The target is the Carrier domain-containing protein from Acidobacteriota.

Target sequence: MTQHIEVEAPGSVDASGLPTSSDGRQPNSPSERYMASLWTEIIGVEEVLLPNTFIEVGGNSLTLNIILNRIETEKEVTFDAGLFFEPSSSSLLEIAKELDRLLAERKGSAQE

Starting binder sequence: EDLIEVVIDQMADLAEPLADGELSPEEVVELIDELEEEVDDVLDNGPDGDPESRNIRRQLEALFAEGRYLAKNLDAEELLAVLRRYRQ

Co-folded model of the target and the binder:
Amino acid sequence: MTQHIEVEAPGSVDASGLPTSSDGRQPNSPSERYMASLWTEIIGVEEVLLPNTFIEVGGNSLTLNIILNRIETEKEVTFDAGLFFEPSSSSLLEIAKELDRLLAERKGSAQE
Amino acid sequence: EDLIEVVIDQMADLAEPLADGELSPEEVVELIDELEEEVDDVLDNGPDGDPESRNIRRQLEALFAEGRYLAKNLDAEELLAVLRRYRQ
């Protein structure tokens, strides 16, 4: 028995009738997916694409504290909170890159 | 313990001058930077590794980062709204 499960099609059109549906730049790396899931869970945004910034999706210092505490518990790294409020570093893509950097740094320093 | 309340009160005092133009966004950012230095001095005088001091530092770092962002965007009303949530 095969169930028909349809992925909800994203996108909408404006009054001009042009399709605006796009899969955008979806999170794909483990850190990108991990971070996107945290933003969805804690901020409540339904979908996070790589160019979306923390502020853009509704993040603030209260949700950030919850997110960073979760990351410290689960991944044992500590983020610089200021990154989440700077346009050049606060996209999902850039935050995931920083997570990867911190994870690599954590492994290299854990022997001391 | 009451360090968070002091920070909240001092940052809230910046909202009206920011909204009135008495302080520029850059001046408010500088005042937040100075407040953060004072907080760091207070927390650094305690024993290292205290979990409560570390949690307070992380909370305040996030609040300071948002406060500077809101000051740069001249959003005094949102600054007060954020600070009000911390008082709860």

All structures and outcomes here were computed rather than measured, with each effect judged by comparing predicted interfaces.

In the first round, the binder substitution I8V boosted predicted binding over the starting design. Position 8 lies in helix 1, and neither isoleucine nor the smaller valine kept a steady contact with the target, so the contacts did not explain the gain. This variant became the reference, the best design so far and the basis for the next round.

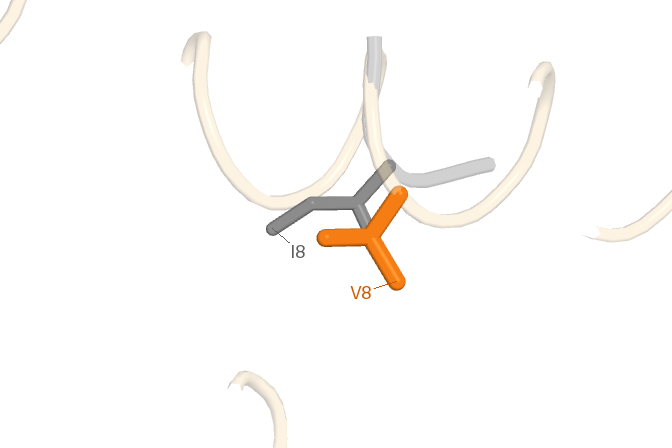
Close-up of I8V, with the old side chain gray and the new one orange; target residues, blue in these views, are too distant to appear here. Throughout, dashed lines are the polar contacts of just the one model drawn; the description keeps to bonds found in a majority of the models.

A quick pass on D33E suggested that it hurt predicted binding. This helix 2 substitution kept the negative charge and added one methylene group. Neither residue engaged the target, leaving no visible cause for the loss, and D33 stayed.

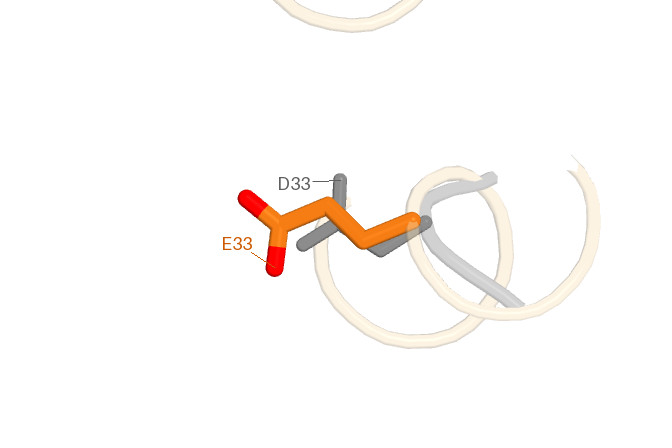
Close-up of D33E, with no target residue near enough to be drawn.

The binder bearing Q59H was predicted to underperform the reference. In helix 3, Q59 had rested against the target's N65, and histidine kept that contact while adding a hydrogen bond. Elsewhere, binder R54 gained a salt bridge to target E72, and binder K72 lost one to target E86. An extra hydrogen bond was thus no guarantee of a better design, and glutamine was retained.

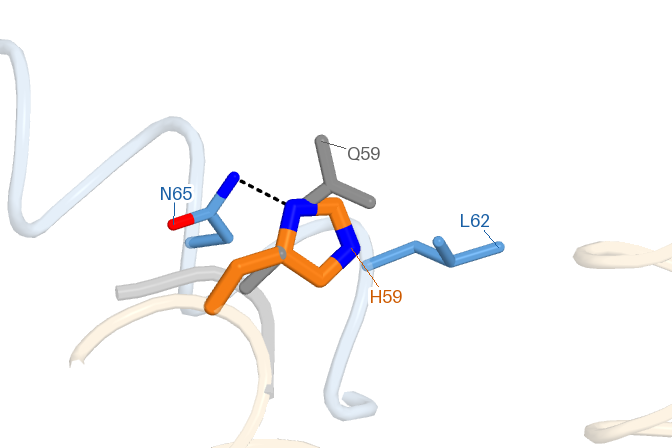
Close-up of Q59H with target residues L62 and N65.

Where L63V was made, the binder's modelled affinity fell sharply. Both leucine and valine at this helix 3 position only grazed the target's S61, so the contacts offered little explanation. Valine is shorter and branches close to the backbone, which may have weakened the helix or its packing within the binder. The reference kept L63.

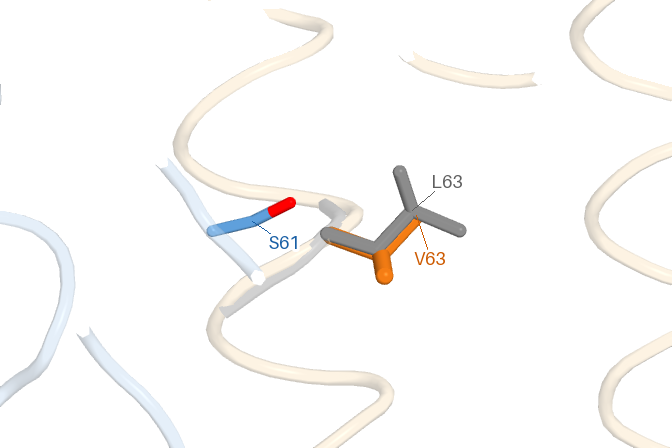
Close-up of L63V with target residue S61.

In the next round, E66K greatly reduced predicted binding. From helix 3, E66 had lain against the target's N60, S61 and F85, hydrogen bonding to both the backbone and the side chain of S61. With lysine there, the binder could not be placed on the target with confidence. A carboxylate accepts hydrogen bonds, whereas lysine's positive amino group donates them, so the substitution probably removed an anchor. It was discarded.

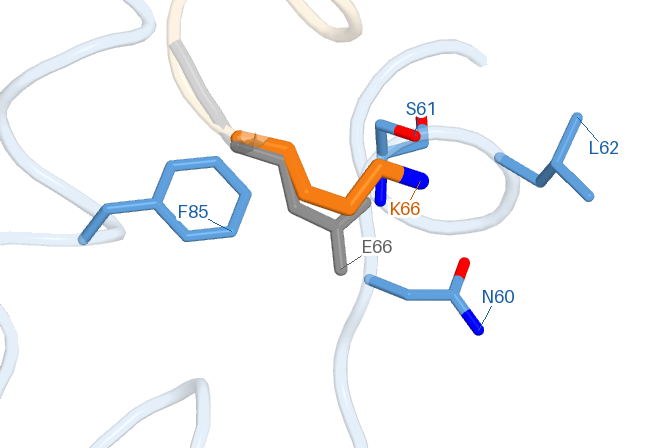
Close-up of E66K laid onto the earlier design's pose, with target residues N60, S61, L62 and F85.

A look at N55K/E66K/R85M suggested severe harm to predicted binding. In the reference, N55 in helix 3 had brushed the target's N65 and N69, E66 had bonded to target S61, and R85 in helix 4 had leaned on target L62. The variant had no reliable bound arrangement. E66K alone had already produced that result, so nothing could be concluded about its two companions, and none was kept.

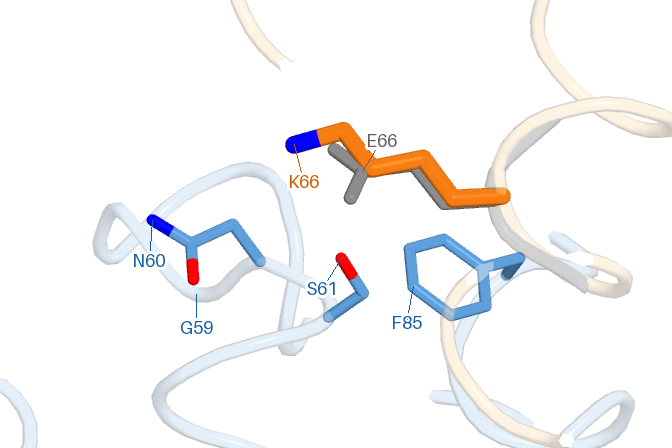
Close-up of E66K in the triple variant, laid onto the earlier design's pose, with target residues G59, N60, S61 and F85.

The binder bearing A62V/L63F/E66P fell far short of the reference in the predictions. All three sites lie in helix 3, where A62 had nestled against the target's S61 and L64, L63 had skimmed that serine, and E66 had hydrogen bonded to it. Again the binder's placement became uncertain. Proline lacks the carboxylate and tends to disrupt helices, making it a plausible cause, though the two enlarged side chains could also have contributed. The reference stood.

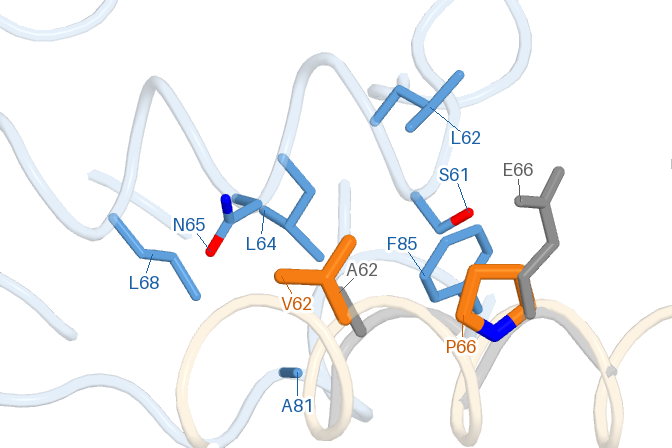
Close-up of E66P and A62V laid onto the earlier design's pose, with target residues including S61, L64, N65 and F85.

With Q59T/A62L/K72N, all in helix 3, computed affinity slipped. T59 scarcely reached the target's N65, and the uncharged N72 lost the salt bridge to target E86. The new leucine met the target's L64, N65 and A81 but gave up alanine's contact with S61. Binder E61 also replaced binder A65 against target A81 and came near target D80, a like charge. Any of these shifts could have mattered, and the set was dropped.

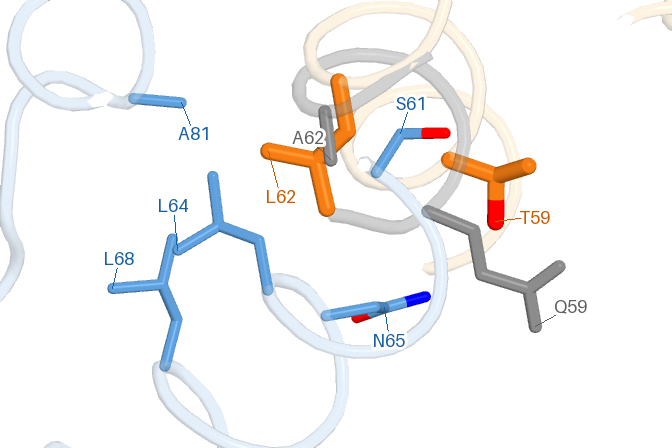
Close-up of A62L and Q59T with target residues S61, L64, N65, L68 and A81.

In this binder, E61D improved predicted binding. Glutamate and aspartate at this helix 3 position each made only glancing contact with the target's A81. The shorter side chain might have held its negative charge farther from target D80, but no change in contacts confirmed that idea. E61D joined I8V in the reference.

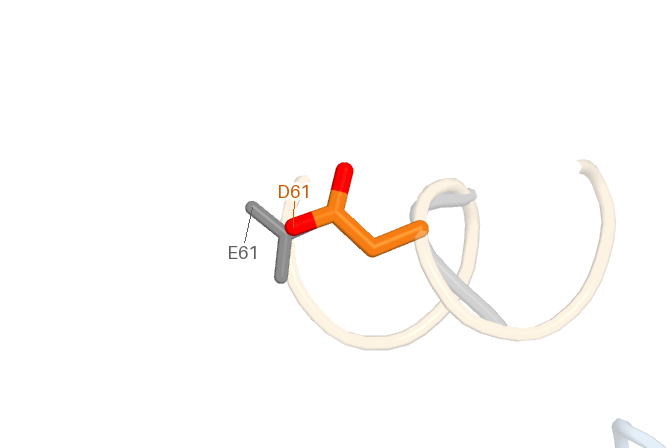
Close-up of E61D, with no target residue close enough to be shown.

A pass on Y69L pointed to a large loss of predicted binding. Y69, in helix 3, had sat against the target's I55 and F85, and leucine touched the same pair. Since the partners were unchanged, the difference may have been one of fit: a broad aromatic ring can cover such a hydrophobic patch more fully than leucine can. Tyrosine stayed.

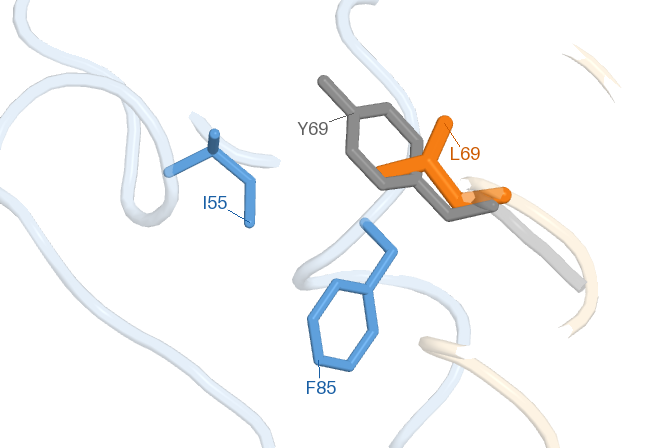
Close-up of Y69L with target residues I55 and F85.

The binder carrying A62T/A76G/V82T was predicted to trail the reference by a wide margin. T62 kept alanine's contacts with the target's S61 and L64, reached N65 and hydrogen bonded to the S61 backbone, while binder Q59 lost its packing against target N65. In helix 4, position 76 still had no steady partner and position 82 still grazed target S61. Glycine and threonine may have loosened that helix or its packing, but the effects could not be separated. None was carried forward.

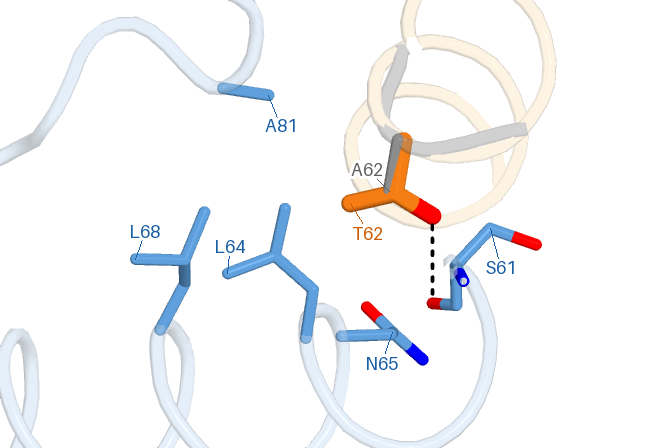
Close-up of A62T with target residues S61, L64, N65, L68 and A81.

Where A62L was made alone, predicted affinity dropped steeply. Leucine added the target's N65, L68 and A81 to alanine's partners, and binder Q59 gained hydrogen bonds to target N65 and the backbone of target S61. However, binder R58 stopped packing against target N69, as did binder A65 against target A81. The larger side chain probably crowded a close-fitting spot and disturbed its neighbours along helix 3, so the reference was unchanged.

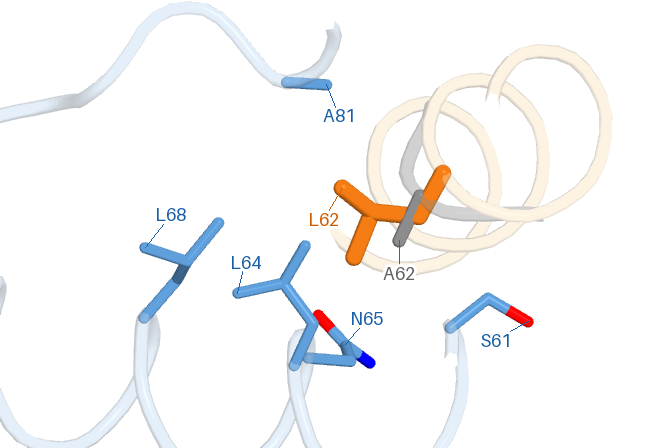
Close-up of A62L with target residues S61, L64, N65, L68 and A81.

In the following round, A15F reduced modelled binding. Neither residue at this helix 1 position had a lasting contact with the target. The bulky ring may have been hard to accommodate within the binder, though the interface gave no evidence of a cause. A15 was retained.

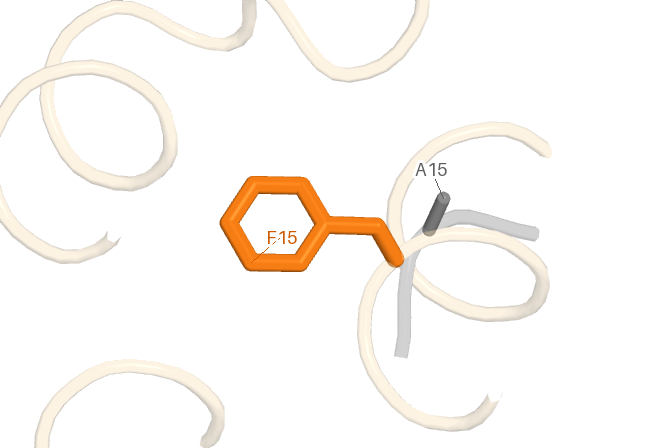
Close-up of A15F, with no target residue within drawing distance.

A quick pass on N45R/S53R/N55D indicated that it helped predicted binding. Position 45 in helix 2 and position 53 in helix 3 had no steady target partner before or after, and D55 brushed the target's N65 and N69 as asparagine had. The visible gain was nearby, where binder R58 formed a hydrogen bond to target N65. The new charges may have steadied this end of helix 3, but no single substitution could be credited. All three entered the reference.

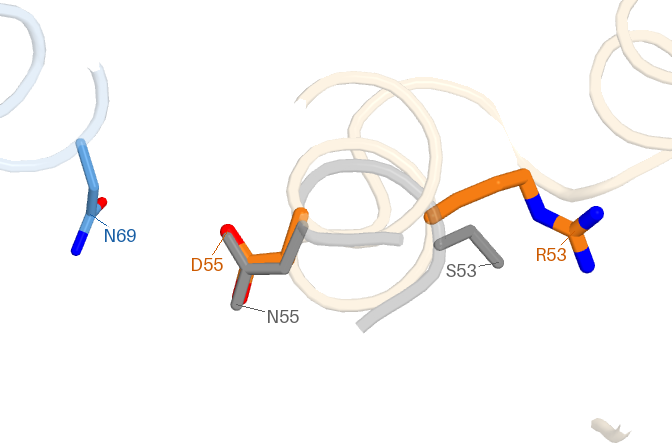
Close-up of N55D and S53R with target residue N69.

The binder bearing A62T/L70R/R85E performed much like the reference in the predictions. T62 again added a hydrogen bond to the backbone of target S61 and a contact with target N65. R70, in helix 3, just reached the target's I55 and G59, where leucine had made no steady contact. E85 lay against target L62 as arginine had, and binder V82 settled against target N60 and L62. The extra contacts brought no net advantage, and the set was not adopted.

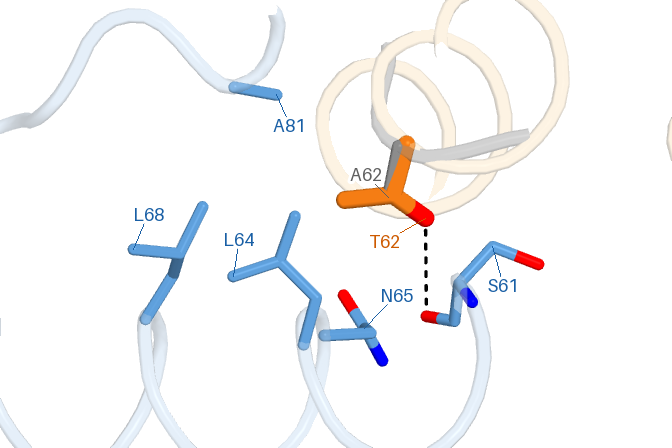
Close-up of A62T from A62T/L70R/R85E, with target residues S61, L64, N65, L68 and A81.

When V82T was made by itself, computed affinity declined. Both side chains at this helix 4 position only skimmed the target's S61. Threonine resembles valine in shape but trades a methyl for a hydroxyl, so the site may prefer a nonpolar group. Valine stayed.

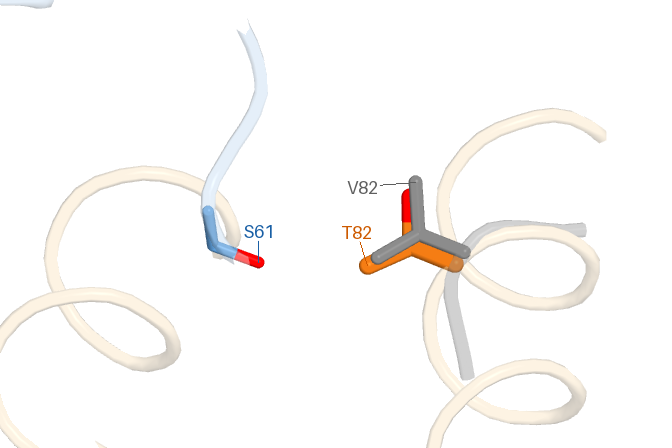
Close-up of V82T with target residue S61.

In this binder, A62I strongly reduced predicted binding. Like leucine, isoleucine reached beyond the target's S61 and L64 to N65, L68 and A81. Meanwhile, binder Q59 lost its packing against target N65, and binder E66 lost both its contact with target N60 and its hydrogen bond to the backbone of target S61. Bulk here again seemed to gain contacts at the expense of neighbouring ones, and alanine was kept.

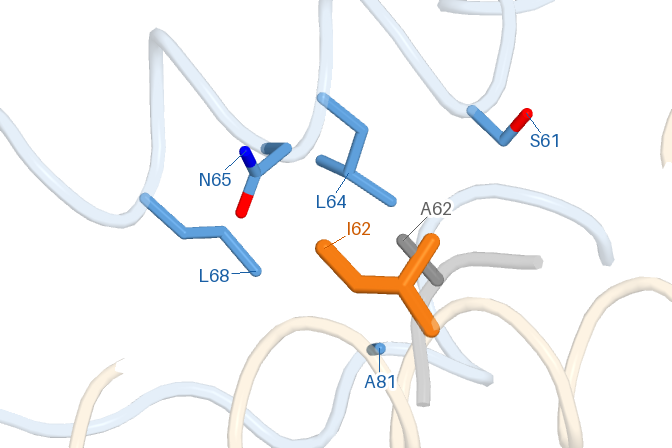
Close-up of A62I with target residues S61, L64, N65, L68 and A81.

On a quick pass, P17R/A62T/R85E seemed neutral for predicted binding. Position 17 in helix 1 had no steady target contact with either residue. T62 once more bonded to the backbone of target S61 and touched target N65, while binder R58 lost its hydrogen bond to that asparagine. E85 preserved the contact with target L62, perhaps because the hydrocarbon part of the side chain mattered more there than its charge. The reference remained in place.

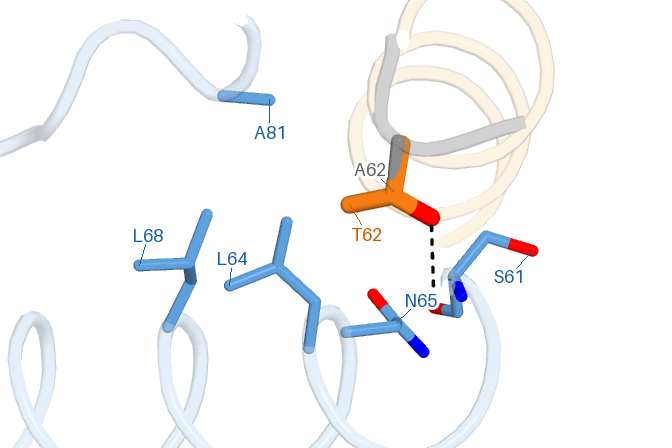
Close-up of A62T from P17R/A62T/R85E, with target residues S61, L64, N65, L68 and A81.

The binder bearing V7T was computed to underperform the reference. Neither residue at this helix 1 position engaged the target, yet binder R54 lost its salt bridge to target E72. A polar group may have altered the binder's internal packing and affected the interface indirectly. V7T was not kept.

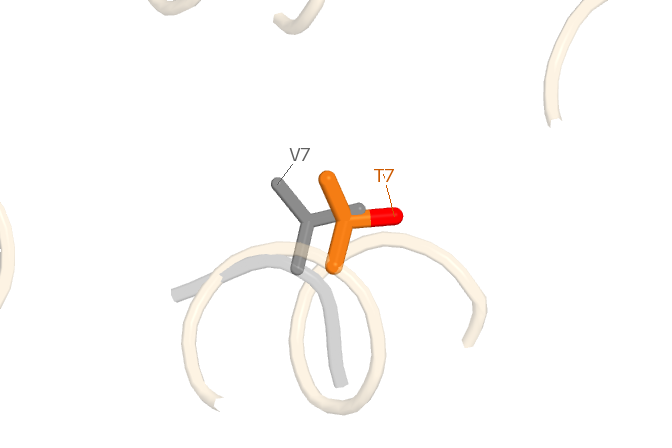
Close-up of V7T, with no target residue near enough to appear.

The best design overall carried I8V/N45R/S53R/N55D/E61D. It had a confidently modelled interface and was predicted to bind far better than the starting design.

Final binder sequence: EDLIEVVVDQMADLAEPLADGELSPEEVVELIDELEEEVDDVLDRGPDGDPERRDIRRQLDALFAEGRYLAKNLDAEELLAVLRRYRQ

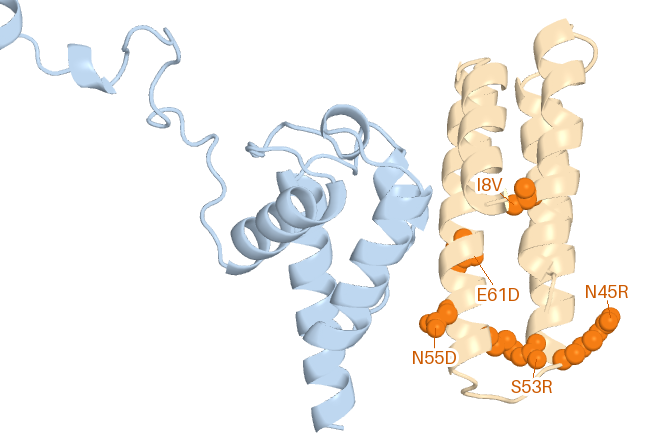
The whole final complex, with the target pale blue, the binder pale orange and the side chains that differ from the start as orange spheres.

Against this target, the predictions favor an interface carried by binder helix 3 with support from helix 4. They favor glutamate at binder position 66, hydrogen bonded to the target's S61, and an aromatic tyrosine at 69 over the target's I55 and F85. Binder position 62 is best kept small: alanine fitted against target S61 and L64, and threonine was tolerated in two of three combinations but never tried alone.

Around that centre, binder R54 and R58 supplied positive charge for salt bridges to target E72. R58 also hydrogen bonded to target N65 and N69, and binder Q59 to target N65. Binder A65 lay against target A81 and F85, while binder R85 and Y86 covered target L62, with Y86 also bonding to target S61. Binder positions 54, 58, 65 and 86 were never varied, so the case for their side chains rests on modelled contacts alone.

The predictions argue against lysine at binder position 66, leucine at 69, leucine or isoleucine at 62, and histidine at 59. They also favor keeping the binder's V7, A15, D33, L63 and V82, despite their limited or absent contact with the target. Every retained substitution lay at the edge of the interface or away from it, so the favored approach is to preserve the central contacts and refine the positions around them.